# Designing a minibinder for NusG

The target is the bacterial transcription termination/antitermination protein NusG.

Target sequence: MPARRLEQEHWYALHCKSRHERQVDARLHVKGVLTYLAEHETVALWGARRRKVKKNLLPGYVLVRAQMNARTHLEILQTPGVVKIVGKPWPQLSWIPDEQVESLRVMLGAQLPVEEVAYWNLGDRVEVMAGPLAGLRGYVATNDHRRKRVIVSISLLRRSVAVEVEAQLLRQVEARAGLCEV

Starting binder sequence: GPKSIVVYRDDDNTIYIFTDEDGNETEITPEEFKRLIEEYRGRARLFAILEEDENGNPQLIFIAELPDEQ

Modelled complex:
């Protein structure tokens, strides 16, 4: 495969301070940096009323498309709310292949507000509460309950993806009648 | 059970896995992915995760849960 080429425009993931994604998006826009905030419209219930709200599908992240040089890299990192660029540090950097971002945009572009759907199959499993896999649901793959770190099998990928997670970062997910929240 | 599409990175390739009602997994093409997403327009639920993989590359994993066709 070709080596990395920072001369070309690439998609990069910015890790942002919690709930600062929209501010970071706006600040980078002012600087002329092309961004993508992965928001999905959903329906929330406020009492008896239904309201459309936007939910960030990638909490804590903003995607940017840039030709990364020393100046642009610094401008992005100096933007208030930006913590880091995900991946290897400057000058290597790590980017997201274009097809993955395009597929994400296809999925989000096709999503309109929908009624709540029951996720009762996923609700009987564990959910990771913190760390890089927070929000991902799977099942515990180890039968040794005395260990502080637990192997969790994520059954939603083509093959089991086994990850080691501290046991205190897991919670049991209960089945829910008529609702699924992620 | 519910049908789903999982999208993830394998090196520089994007992999699309469709899971049918019986839990059988099949790799599908990007064109099939796009057609399925359009077919279920407005009815799919999305989940996404971004993190670093073991090689330090950003790993974008997303899942589209597709409701039964009633």
């Amino acid at each position: 495969m070709p080596a990395r080429r920072l001369e070309q425009e690439h998609w990069y993931a910015l890790h942002c301070k919690s709930r600062h994604e929209r501010q970071v998006d706006a600040r980078l826009h002012v600087k002329g940096v092309l961004t993508y905030l992965a928001e999905h419209e959903t329906v929330a219930l406020w009492g008896a009323r239904r309201r459309k709200v936007k939910k960030n599908l990638l909490p804590g992240y903003v995607l940017v498309r840039a030709q990364m040089n020393a100046r642009t890299h610094l401008e992005i990192l100096q933007t208030p709310g930006v913590v880091k660029i995900v991946g290897k540090p400057w000058p290597q950097l790590s980017w997201i292949p274009d097809e993955q971002v395009e597929s994400l945009r296809v999925m989000l572009g096709a999503q309109l507000p929908v009624e709540e759907v029951a996720y009762w199959n996923l609700g009987d499993r564990v959910e990771v509460m913190a760390g890089p896999l927070a929000g991902l649901r799977g099942y515990v793959a180890t039968n040794d309950h005395r260990r502080k770190r637990v192997i969790v099998s994520i059954s939603l990928l083509r093959r089991s993806v086994a990850v080691e997670v501290e046991a205190q970062l897991l919670r049991q997910v209960e089945a829910r009648a008529g609702l699924c929240e992620v | 059970g519910p049908k789903s599409i999982v999208v993830y990175r394998d090196d520089d390739n994007t992999i699309y896995i469709f899971t049918d009602e019986d839990g059988n997994e099949t790799e599908i093409t990007p064109e099939e992915f796009k057609r399925l997403i359009e077919e279920y327009r407005g009815r799919a639920r999305l989940f996404a995760i971004l993190e670093e993989d073991e090689n330090g590359n950003p790993q974008l994993i997303f899942i589209a849960e597709l409701p039964d066709e009633q």

All structures and effects described here come from computational prediction, with no binding measured.

## The binder's strands and helix

What does Y16→E/E51→D/I61→A do to the starting binder?

Prediction: Binding is predicted to be greatly impaired. Binder Y16 originally hydrogen-bonds to target E99 and S103, while the other two positions hardly meet the target. The candidate cannot be placed reliably, so its contacts offer no explanation. The starting design remains the running best.

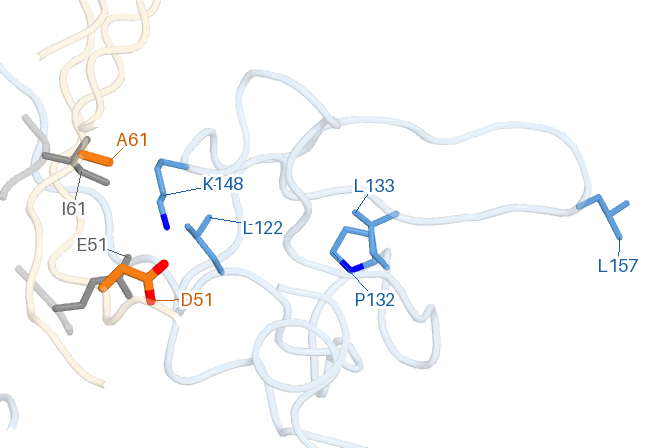
E51→D/I61→A near target L122, L133 and L157, with old side chains gray, new ones orange and target residues blue. Here and below, any dashes link polar atoms that lie close in one sampled model; the discussion ignores those that don't recur across predictions.

How does P30→L, in the binder's helix, fare?

Prediction: It is predicted to improve binding and joins the running best. Proline only grazes target E99, whereas leucine packs against it, probably because the longer side chain reaches the glutamate's carbon stem.

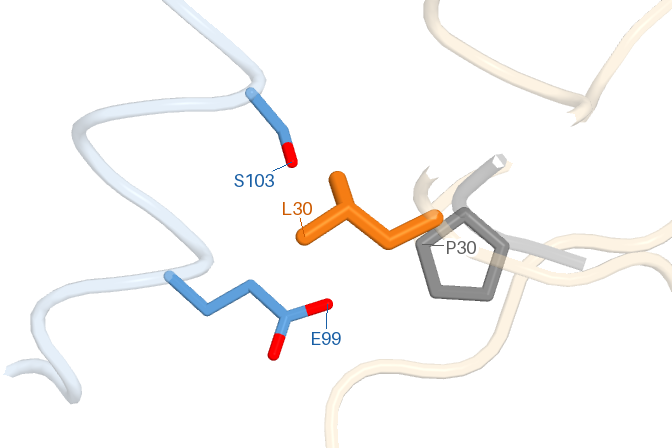
P30→L beside target E99 and S103.

What happens with R9→K in the binder's first strand?

Prediction: This substitution is predicted to impair binding and is dropped. Arginine hydrogen-bonds to the backbone of target W95 and rests against target P97 and Q100. Lysine, in a shifted pose, keeps only the proline contact, suggesting that arginine's reach and hydrogen bonding matter beyond its charge.

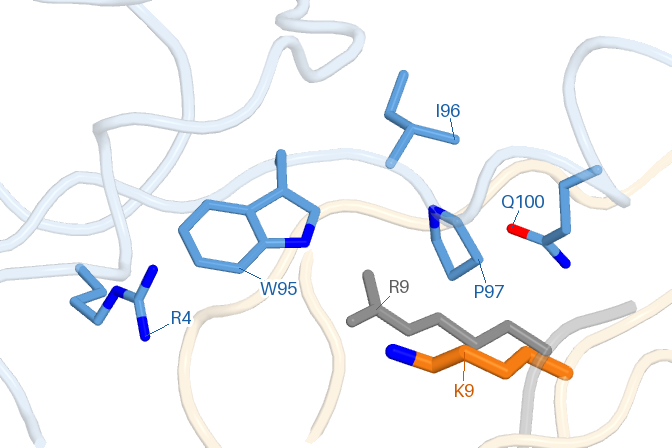
R9→K with target W95, P97 and Q100.

What follows from Y8→F/E52→D, in the first and fourth strands?

Prediction: The pair is predicted to impair binding, so neither is kept. The shorter binder D52 only brushes target V86, where glutamate packs. Binder position 8 moves from target L157 to R159 and V161, and binder D10 gains a salt bridge to target R159. These gains apparently fall short, though either substitution could be responsible.

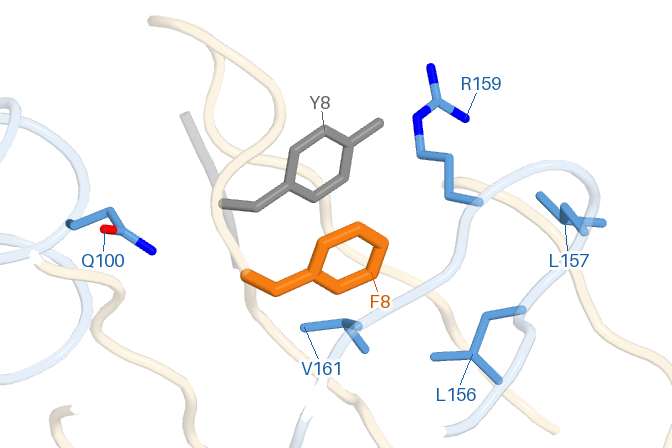
Y8→F among target L157, R159 and V161.

## The target's helix and neighboring loops

How does the fifth strand respond to N57→D/F62→L?

Prediction: Binding is predicted to improve greatly, and this candidate becomes the running best. Binder N57 only skims target S94; aspartate hydrogen-bonds to it and forms a salt bridge with target K88. Binder L62 keeps phenylalanine's contacts with target S103, L104 and M107 as the pose shifts. The new charge pair is a plausible cause, but leucine's fit may also contribute.

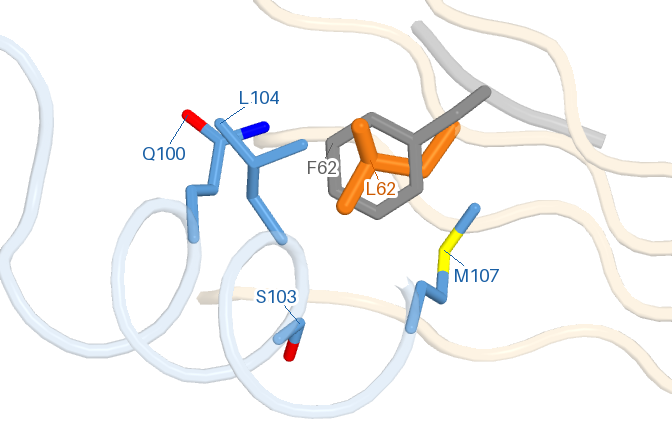
F62→L against target S103, L104 and M107, with the old binder overlaid on the new pose.

What is the effect of E52→Y?

Prediction: Tyrosine is predicted to impair binding, so glutamate stays. Both pack against target V86, but the neutral ring loses the salt bridge to target K84 and the hydrogen bond to the backbone of target G87. Packing alone seems insufficient here.

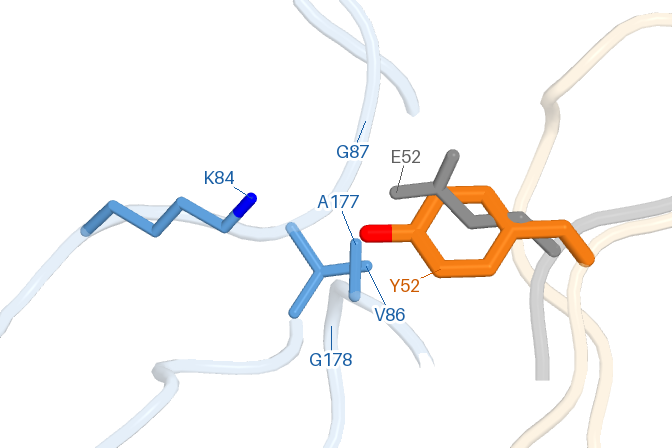
E52→Y near target K84, V86 and G87, with the old binder overlaid on the new pose.

What about R9→N/Y16→H, in the first two strands?

Prediction: Together they are predicted to impair binding and are set aside. Binder N9 loses the hydrogen bond to the backbone of target W95. Binder H16 keeps a hydrogen bond to target S103 but only packs against target E99. Given the earlier lysine result, losing arginine is a likely cost.

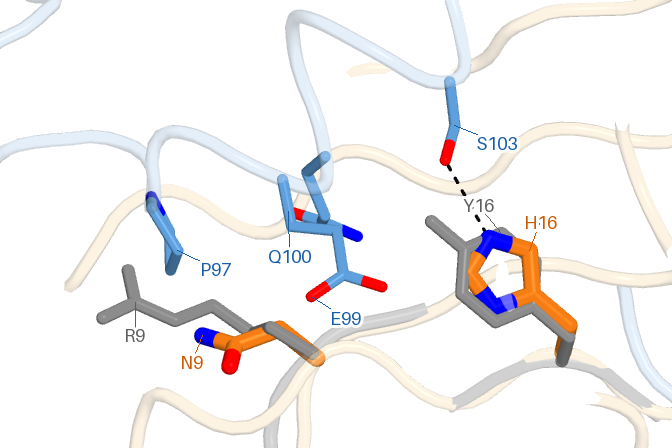
R9→N/Y16→H with target P97, E99, Q100 and S103, the old binder overlaid on the new pose.

How does Y8→F/K34→L/D57→R compare with the running best?

Prediction: It is predicted to impair binding severely and is discarded. Binder L34 still meets target V106 but cannot keep lysine's salt bridge to target E102. Binder R57 loses the bonds to target K88 and S94, and its positive charge probably suits that lysine poorly. Binder position 8 stays marginal.

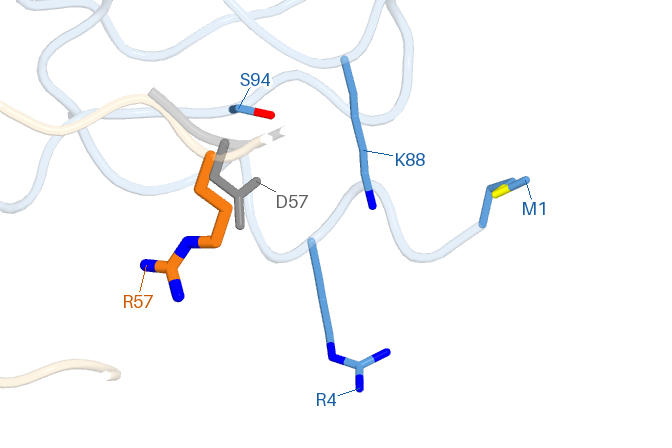
D57→R near target K88 and S94.

What comes of Y16→H/A44→F/I49→V?

Prediction: This candidate is predicted to improve binding, and all three substitutions enter the running best. In a binder loop where alanine makes no lasting contact, F44 packs against target M107, A110 and Q111, adding a backbone hydrogen bond to the last. Binder H16 bonds to target S103 but no longer E99, and binder position 49 still just grazes target L58. The added aromatic packing may explain the gain, though it is never tested alone.

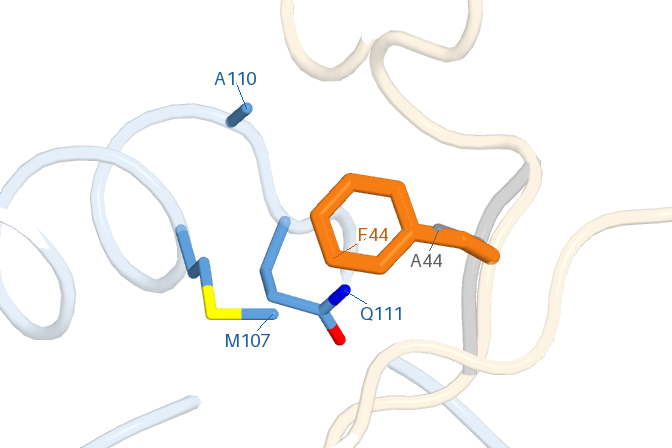
A44→F against target M107, A110 and Q111, with the old binder overlaid on the new pose.

## The binder's sheet face

What does D57→F/L62→R/I63→V do in the fifth strand?

Prediction: Binding is predicted to be sharply impaired, so the running best stands. Binder F57 touches target K88 but cannot pair with its charge. Binder R62 brings a charge against nonpolar target L104 and M107, a likely further penalty. Binder position 63 has no stable contact either way.

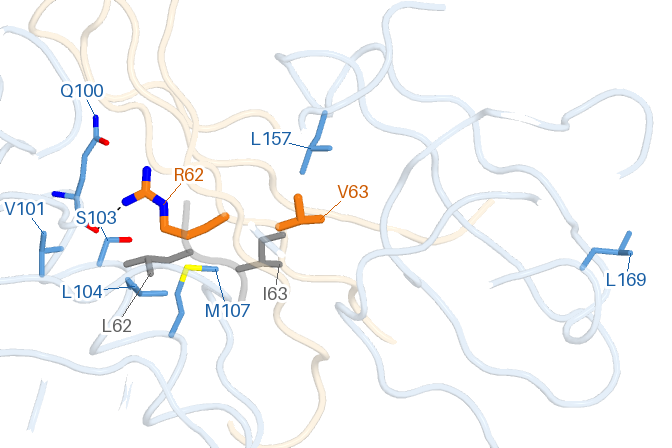
L62→R/I63→V with target Q100, L104 and M107.

How does L50→D fare in the fourth strand?

Prediction: This single substitution is predicted to impair binding greatly and is rejected. Leucine packs against target A13 and Y61. Aspartate hydrogen-bonds to the tyrosine but leaves the alanine, and binder L60 loses its packing with target I96, Q100 and V101. The new bond probably cannot repay placing a charge on this hydrophobic patch.

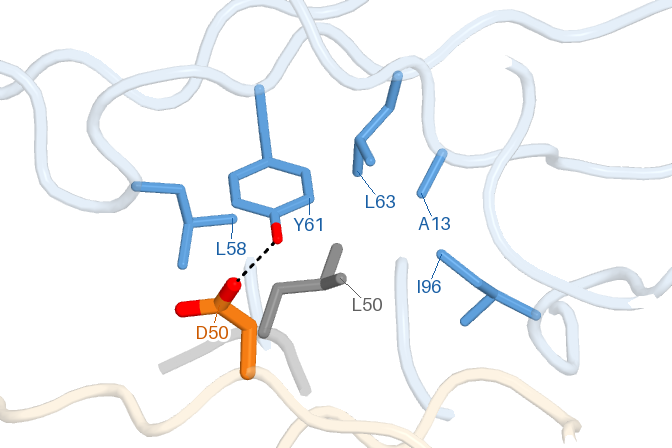
L50→D among target A13, L58, Y61 and I96.

What happens with Y8→F/D57→N/E65→R?

Prediction: The combination is predicted to impair binding and is not carried forward. Binder N57 retains the hydrogen bond to target S94 but loses the salt bridge to target K88. Binder F8 gains contacts with target Q100, R159 and V161, while binder R65 pairs with target E164 but approaches the like-charged target R149. The shifted pose also breaks hydrogen bonds to target G109 and A110, so several causes are possible.

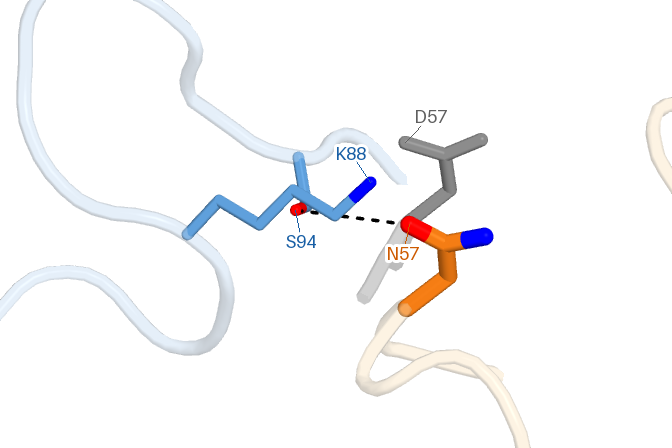
D57→N beside target K88 and S94.

What is the effect of P2→N/F33→I/L62→N?

Prediction: These substitutions are predicted to impair binding heavily, and none is kept. Binder F33 spans target S103, V106 and M107, whereas isoleucine scarcely reaches the methionine. Binder N62 hydrogen-bonds to the backbone of target Q100 but gives up target S103 and M107. Binder position 2 stays out of contact, so poorer nonpolar coverage of the target helix is the likely cause.

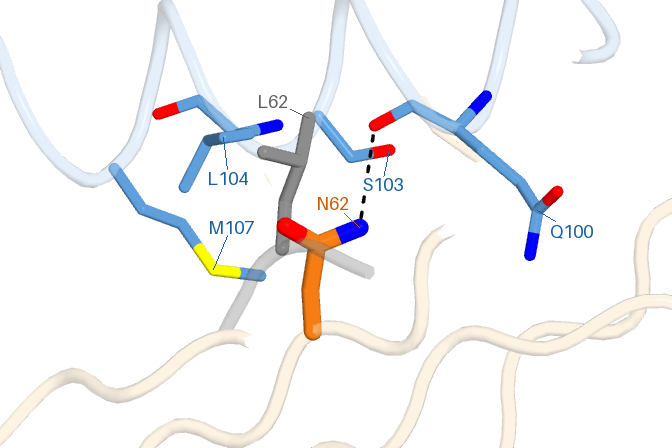
L62→N with target Q100, S103, L104 and M107.

How does the sheet respond to L46→R/E52→R/I63→V?

Prediction: Binding is predicted to be strongly impaired, leaving the running best unchanged. Binder L46 normally sits against target L57, M107 and L108, and binder E52 pairs with target K84. Neither arginine holds a contact in the shifted pose, and binder position 63 still has none. Positive charge probably suits neither the nonpolar patch nor the lysine.

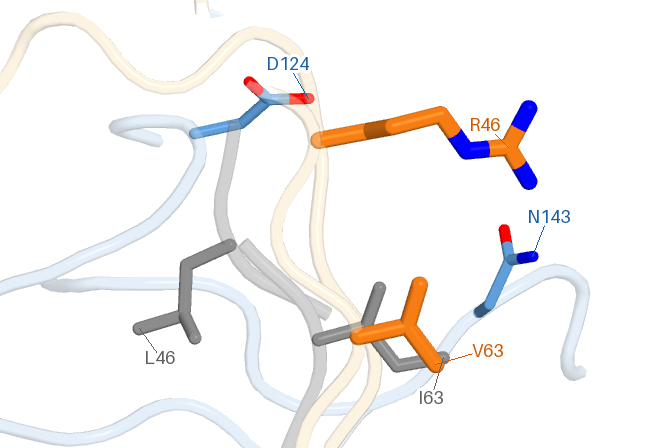
L46→R/I63→V with target D124 and N143, the old binder overlaid on the new pose.

## Strand and loop positions

What does I61→T do in the fifth strand?

Prediction: Binding is predicted to stay about the same, and the running best keeps isoleucine. Neither side chain makes a lasting target contact, which may explain the tolerance.

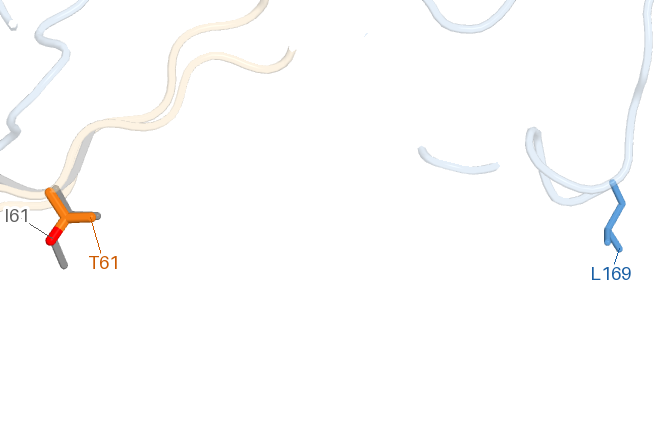
I61→T with target L169.

What follows from Y8→N/G42→M/E51→R?

Prediction: The candidate is predicted to impair binding and is dropped. Binder M42 touches target P113 but loses glycine's backbone hydrogen bond with target A110, and binder F44 leaves target M107 and A110. Binder N8 gains a backbone hydrogen bond to target Q100, while binder position 51 stays out of contact. Glycine may permit a loop shape that methionine disfavors, though its effect is not isolated.

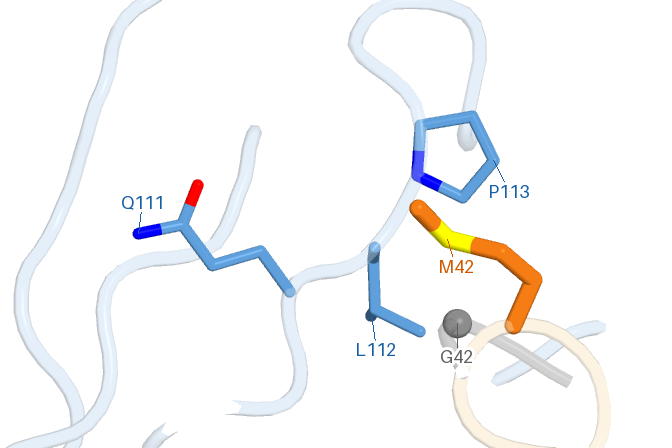
G42→M near target Q111, L112 and P113, with the old binder overlaid on the new pose.

## The whole interface

The overall best design carries Y16→H/P30→L/A44→F/I49→V/N57→D/F62→L and is predicted to bind far better than the start.

Final binder sequence: GPKSIVVYRDDDNTIHIFTDEDGNETEITLEEFKRLIEEYRGRFRLFAVLEEDENGDPQLILIAELPDEQ

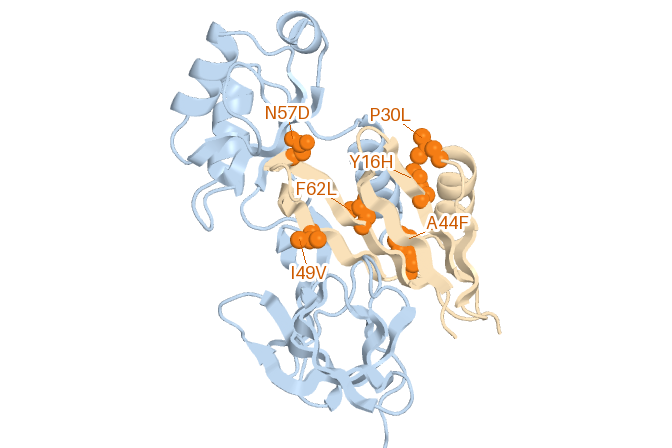
The final complex, with the target pale blue, the binder pale orange and side chains that differ from the start as orange spheres.

The predictions favor a hydrophobic core. Binder F33, I37, F44, L46 and L62 surround M107 and its neighbors on the target helix, and binder L30 reaches target E99. Binder L50 covers target A13 and Y61, while binder P58 and L60 meet target I96.

Around that core, they favor acidic side chains at binder 52 and 57, glutamate for target K84 and aspartate for target K88. They also favor binder R9 for the backbone of target W95, a hydrogen-bonding ring at binder 16 for target S103, and binder G42 beside target A110.

They disfavor charged or polar side chains at binder 46, 50 and 62, and neutralizing or reversing either acid, although much of this evidence comes from combined substitutions. New contacts toward target R159 and V161 do not appear to repay losses at the main interface.